# A nanobody against TerB, replacement by replacement

The target is the tellurite resistance protein TerB from Rhizobium sp. RU36D, possibly just one domain of it. The binding site is mostly helical, with aromatic and small nonpolar residues bordered by arginines and a hydrophobic loop. The binder is a 121-residue nanobody, numbered sequentially rather than by an antibody scheme.

Target sequence: MLAIVRDEAAILASVSRSDGIMKPVETSAMLDYLLWRIERHGIYPTDDEAENIRRYLERLRPGPDAIDRAVRNLGNLDHRTLARMFGACVAVMDADGVRRREERNLINSLAVELTGVSLF

Starting nanobody: EVQLVESGGGTVQPGGSLRLSCEVSGTGITVLAMGWDRQAPGKQRELVATIVNVHLPNYADSVKGRFAISRDKDKNTVYLEMNNLKPEDTAVYYCDVFYYDLGTSKFADSWGQGTQVTVSS

The predicted pose of the binder on its target:
């Protein structure tokens, strides 16, 4: 089930860590999105499986190569899935009620690379 | 509970224009993305356009340059302006929303019931 969302997890983690620290509320927002994505493939994680995904996200530190691979793979997704992933990026950025320049700049860079247009 | 109400469908001649609207009702949600699908008779449902927040419009190749999606930032309402309509655009058009429900702490999507667009000479 992690294979289904590995690339999206890398993107979301890079947004969350763009200012250095992934907050628990951001991890929770990321998990909520990834569980929704997994469920849309007809897979329903148990509470233990969801906790394993949370632990994975807490340790996830995607490097430039992992991010580059994620961007290439996500570039082949349909426009609805990309729009929803960017919606999730905004939700993670806004999870504590404070929008940060580093997160916004990264999301814009990804949007230009994947769609040709900036988000903000 | 989230509900979507589409309006603005109808019958027009080829080359004509229509503007579809879709309003999302619900409390305790954060709207993250909206869009439009369509389904012609005997065909698979297909994506027409998406918008993230009030930005980042994206379009199916078949409608680029003819359709424009926008969102009113003061309302949870999305619009689809359809210009230079062709018989191939005849379909039921469905609005969709992707949102986060603050009460359940879950992401979700919902679709409206659809509005008919007919392009015929």

Every structure and outcome here is a computational prediction, and none comes from an assay.

At the start, the binder's CDR3 loop lays F98 and F107 against target Y33 and W36, while its D109 pairs with target R40 and R84. In CDR2, binder V52 and L56 meet target F86 and L119. Replacements are always in the binder, and each variant is built on and compared with the current lead, initially this starting design.

## The CDR2 and CDR3 faces

Q: Is T50K/F107R/D109E predicted to be a stronger binder than the current lead, or a weaker one?

A: A much weaker one. The model cannot place this variant reliably, so its contacts are unknown. In the lead, binder T50 rests on target A83, F107 lies against target Y33 and W36, and D109 pairs with target arginines. Putting positive charges into two largely nonpolar contacts is a plausible cause, though no replacement is isolated.

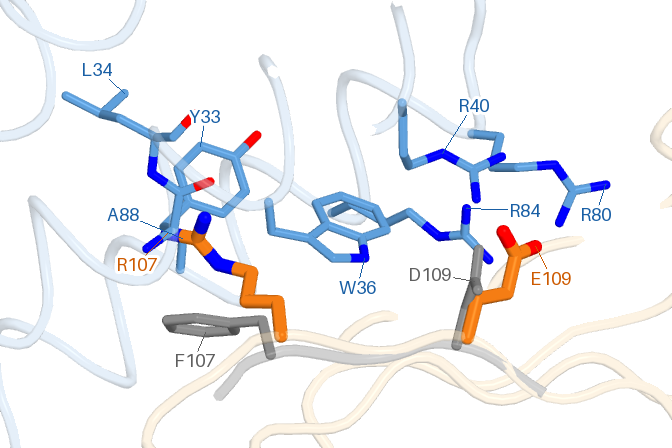
F107R and D109E, laid onto the earlier design's pose near target Y33, W36, R40 and R84, with old side chains gray, new ones orange and target residues blue. Each close-up shows one of several predicted models, with close polar atoms joined by dashes; the text follows the consensus of the predictions, so the two can differ.

Q: How does V52I/D96W/S105V fare in the predictions?

A: About equally, so the lead stays. Binder I52 keeps valine's contacts with target A83, F86 and L119. W96 trades a salt bridge to target R84 for packing against target R80, A83 and R84, and position 105 still only grazes target D32. The changes may be individually harmless or may cancel out.

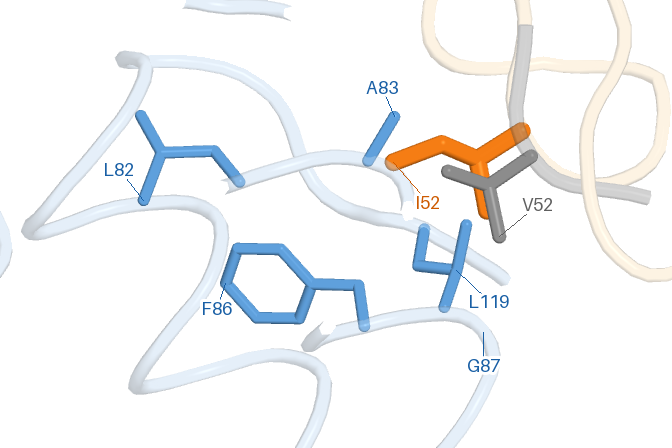
V52I beside target A83, F86 and L119.

Q: What would you anticipate for binding from N58M?

A: A predicted improvement, and it becomes the current lead. Asparagine at this CDR2 position reaches only target H79, whereas methionine also meets target L82, A83 and T115. The longer side chain probably fits a stretch of surface that asparagine is too short to engage well.

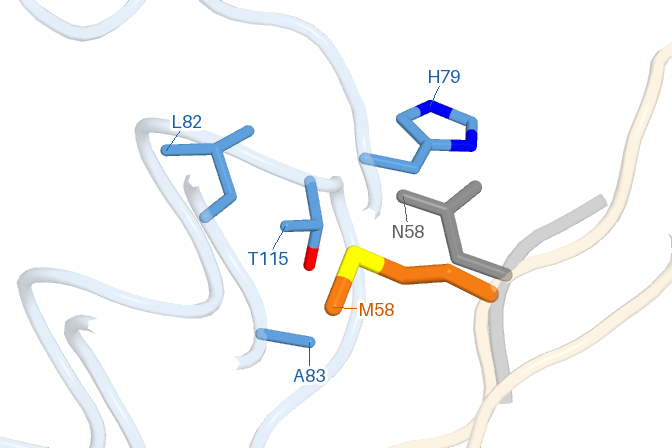
N58M among target H79, L82, A83 and T115.

Q: Would the model prefer S105R over the current lead?

A: No, neither is predicted to bind better, and S105 stays. Arginine could in principle pair with target D32, but like serine it only brushes that residue from the edge of CDR3.

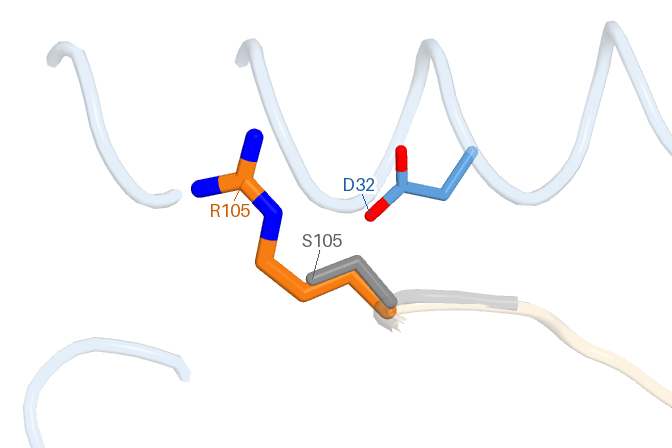
S105R near target D32.

## Charged edges and their neighbors

Q: Which better describes N53E/K106R/D109E in the predictions, stronger or weaker?

A: Stronger, and all three replacements carry forward. In CDR2, binder N53 hardly reaches the target, but E53 forms a salt bridge with target R99 and lies against V90, L119 and F120, despite the like charge of target D94 nearby. E109 retains the bridges to target R40 and R84, and R106 just reaches target E39. The new charge pair is an appealing explanation, but the credit belongs to the set.

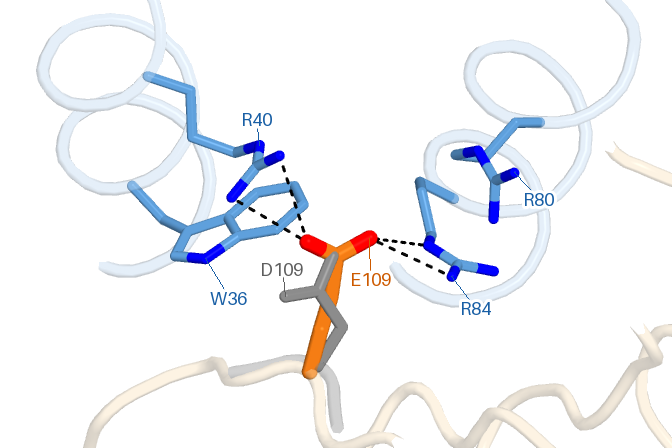
D109E with target W36, R40, R80 and R84.

Q: How is L56R/F98L/F107Y expected to fare against the target?

A: Far worse, so it is dropped. Binder R56 gives up leucine's contacts with target F86, T115 and L119, touching only V117 and S118. In CDR3, L98 loses target Y33 and G87, and Y107 loses target A91. Thinner nonpolar contact in both loops likely explains the fall.

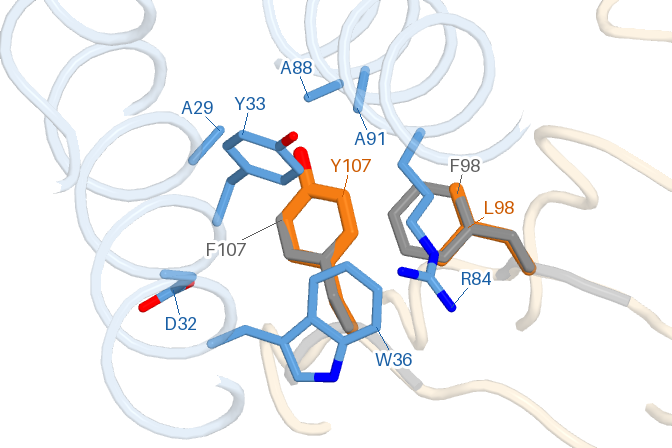
F107Y and F98L near target Y33, W36, R84 and A91.

Q: If you tried Y59Q/E109Y, what outcome would you expect?

A: A predicted decline, leaving the lead in place. Binder Y109 still lies against target W36 and R84, but a neutral ring cannot keep glutamate's salt bridges to R40 and R84. In CDR2, the backbone hydrogen bond from binder position 59 to target H79 also disappears. Either loss could matter.

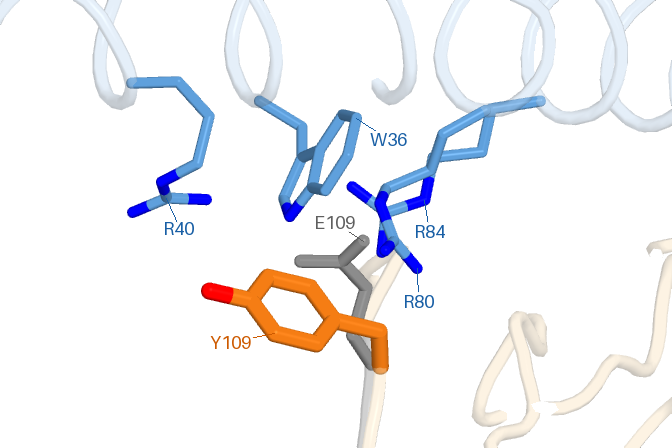
E109Y beside target W36, R40 and R84.

Q: Would L32K/E109Y be preferred for engaging the target?

A: No, the current lead is predicted to bind better. In CDR1, binder K32 keeps leucine's contacts with target G87 and A91, while Y109 again forfeits the salt bridges. Two declines sharing E109Y suggest that this arginine-rich spot favors an acid, although E109Y is never tried alone.

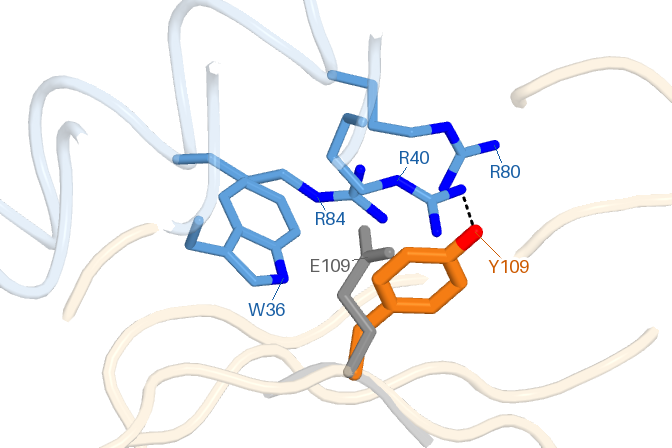
E109Y with target W36, R40, R80 and R84.

Q: Does P57K/T104R come out as a stronger binder or a weaker one?

A: Stronger in the prediction, and it becomes the current lead. Neither original residue holds a steady target contact. Afterward, binder K57 only skims target V117, and R104 still has no lasting partner. Elsewhere, binder E53 is no longer close to target D94, and binder T50 regains target A83. These small shifts do not clearly explain the gain.

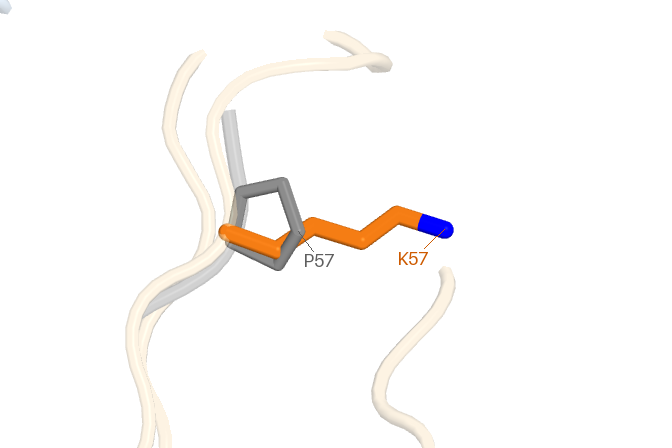
P57K, with no target residue close enough to be drawn.

## Around the CDR3 aromatics

Q: How does L32R/Y100F/F107D fare?

A: Far worse in the model, and it is not kept. Binder R32 gains a salt bridge to target D94, though it also approaches the positive target R99. F100 lacks the hydroxyl of tyrosine and loses the hydrogen bond to target D32. D107 abandons all of phenylalanine's contacts with target D32, Y33, W36, A88 and A91. The new charge pairing seems unable to offset these losses.

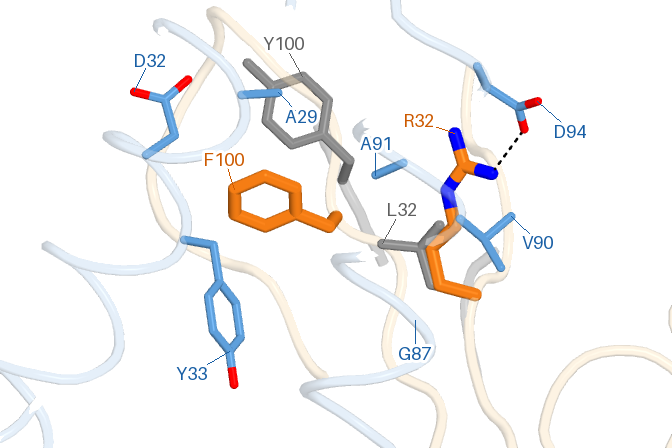
L32R and Y100F near target D32, Y33, G87, A91 and D94.

Q: What should we anticipate from F98Y/S105Q/F107Y?

A: A large predicted decline, so the lead stands. Binder Y107 gains a hydrogen bond to the backbone of target A29 but loses target A88. Y98 loses target Y33, and Q105 stays peripheral. The added hydroxyls may disturb a snug fit between aromatic surfaces, but the contact changes are modest for so large a drop.

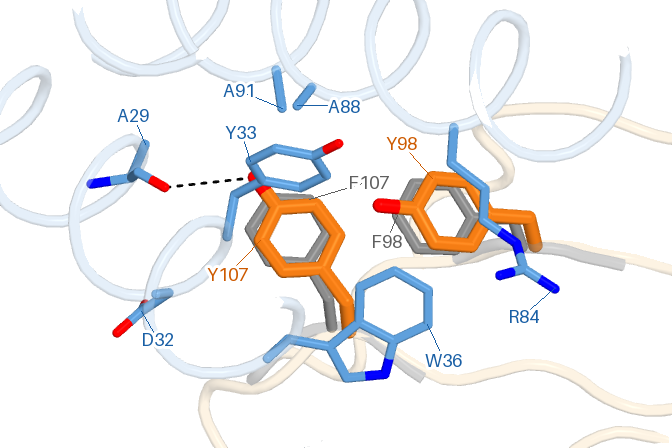
F107Y and F98Y near target A29, Y33, W36, R84 and A88.

Q: Would S105N be favored over the current lead?

A: No, predicted binding is about the same, and serine is retained. Asparagine makes the same glancing contact with target D32. Together with S105R, this suggests that binder position 105 contributes little.

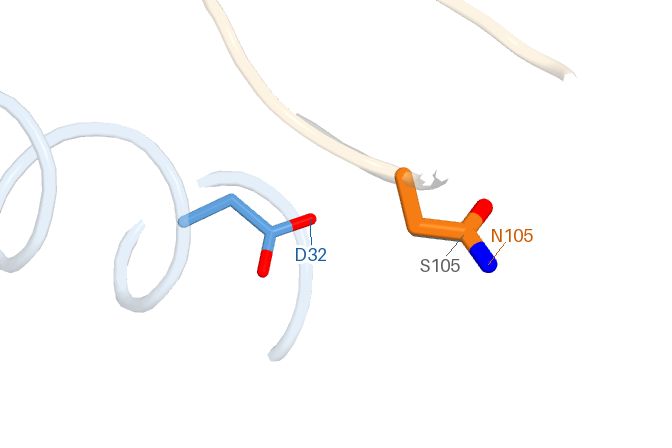
S105N near target D32.

## The central helix and the hydrophobic loop

Q: Is M58Q modelled as stronger or weaker than the current lead?

A: Neither; it is equivalent, and M58 stays. Glutamine gives up methionine's contacts with target L82, A83 and T115, but hydrogen bonds to both the side chain and backbone of target H79. Length may therefore matter more here than hydrophobicity, with polar bonds standing in for packing.

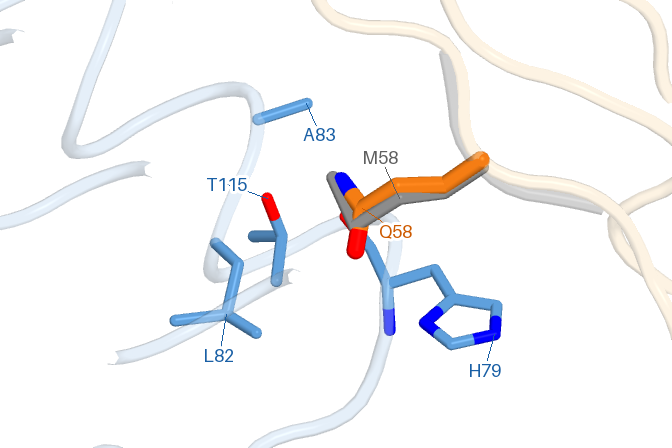
M58Q among target H79, L82, A83 and T115.

Q: How does L32M fare by comparison?

A: About equally in the prediction, so leucine remains. Both binder side chains cover target G87 and A91, small residues that seem to accommodate either nonpolar shape.

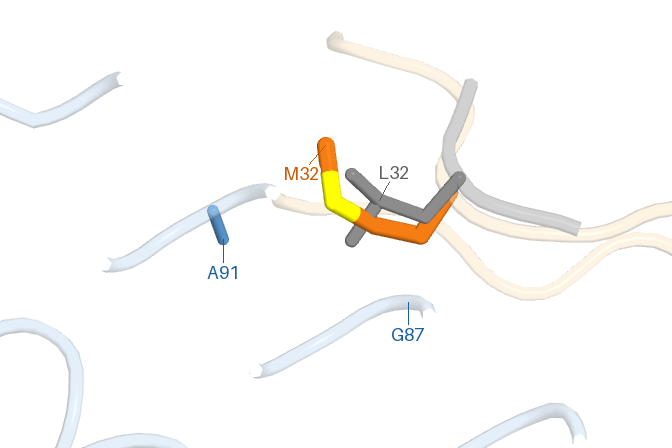
L32M against target G87 and A91.

Q: What outcome would you expect from E53N/L56P/R104T?

A: A steep decline in predicted binding, and the variant is set aside. Binder N53 loses the salt bridge to target R99 and the contact with V90. P56 leaves target F86 and V117, touching S118 and L119 instead, and proline may also constrain the loop. Position 104 has no steady contact either way, so the CDR2 losses are the likelier cause.

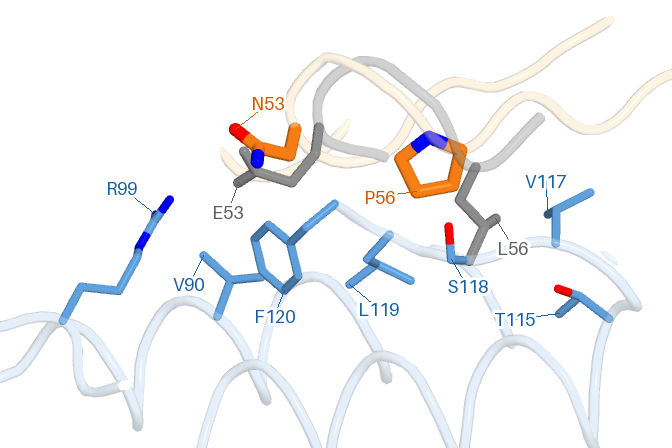
L56P and E53N near target V90, R99, V117, S118 and L119.

Q: Would T50F/A108P be preferred for engaging the target?

A: No, the current lead is predicted to bind far better. Binder F50 still contacts only target A83, and P108, like alanine, just brushes target W36. Meanwhile, binder L47 loses target H79, and binder M58 loses target L82 and T115. The bulky ring may wedge its neighbors away from the helix, though proline could also contribute.

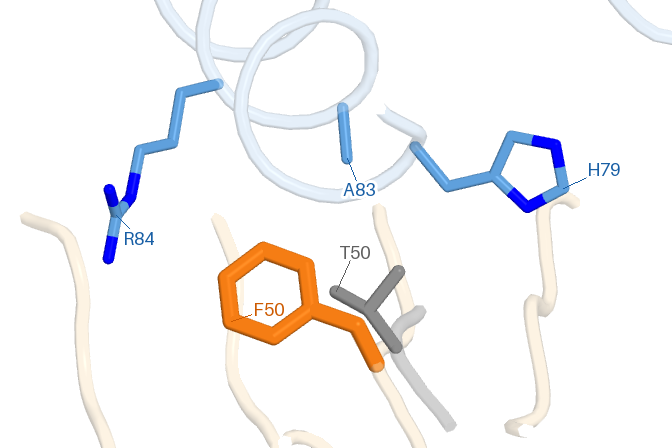
T50F near target H79, A83 and R84.

Q: Which better describes D96S, a stronger binder or a weaker one?

A: Neither; it is predicted to bind equivalently, and D96 stays. Serine gives up the salt bridges from the base of CDR3 to target R80 and R84. Binder D37 and E109 also pair with those arginines, which may make this acid redundant.

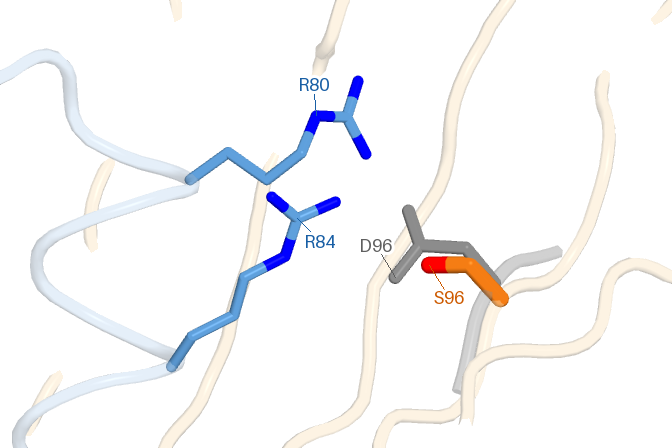
D96S near target R80 and R84.

Q: How does A33I/L56V/M58N fare against the target?

A: Far worse by prediction, so it is not adopted. In CDR1, binder I33 adds contact with target A83 and R84, but binder L47 and T50 lose their hold on that helix. V56 keeps only target L119, and N58 scarcely reaches target H79. Crowding at position 33 and shorter CDR2 side chains could both contribute.

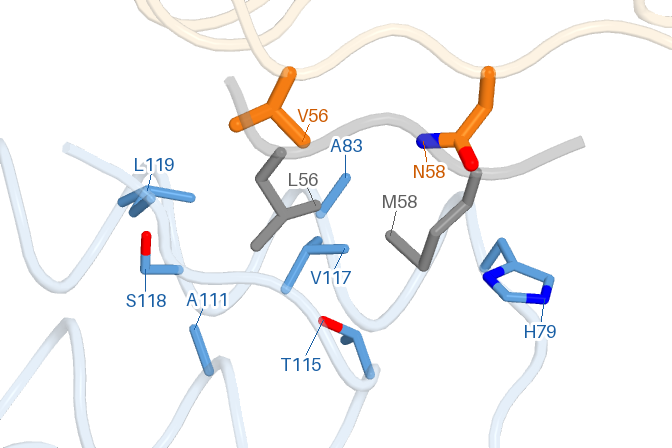
L56V and M58N near target H79, T115, V117 and L119.

## What TerB wants from a binder

The best design overall carries N53E/P57K/M58 changes in CDR2 and three more in CDR3, written in full as N53E/P57K/N58M/T104R/K106R/D109E. It is predicted to bind far better than the start, with a confidently modelled interface.

Final nanobody: EVQLVESGGGTVQPGGSLRLSCEVSGTGITVLAMGWDRQAPGKQRELVATIVEVHLKMYADSVKGRFAISRDKDKNTVYLEMNNLKPEDTAVYYCDVFYYDLGRSRFAESWGQGTQVTVSS

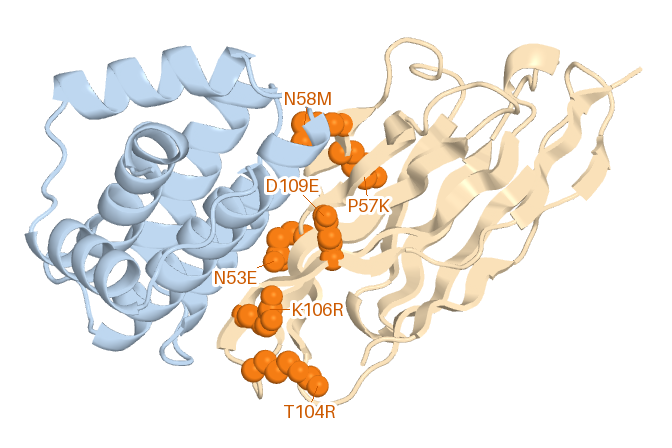
The final complex, with the target pale blue, the binder pale orange and the side chains that differ from the start as orange spheres.

The predictions favor phenylalanines at binder positions 98 and 107 against target Y33 and W36, and leucine at 56 against target F86, V117 and L119. Every variant replacing one of these does far worse, though always with other replacements present. Binder position 58 favors a long side chain, methionine or glutamine, beside target H79. This is the only position where a gain is isolated.

The favored designs also keep acids at binder 109, facing target R40 and R84, and at 53, facing target R99. K57 and R104 help as a pair for reasons that remain unclear. Binder 105 and 96 tolerate change, and 32 accepts leucine or methionine.

The predictions argue against charges in the nonpolar contacts at binder 56 and 107, tyrosines in place of the CDR3 phenylalanines, shorter side chains at 56 and 58, and extra bulk at 33 or 50, close to target A83.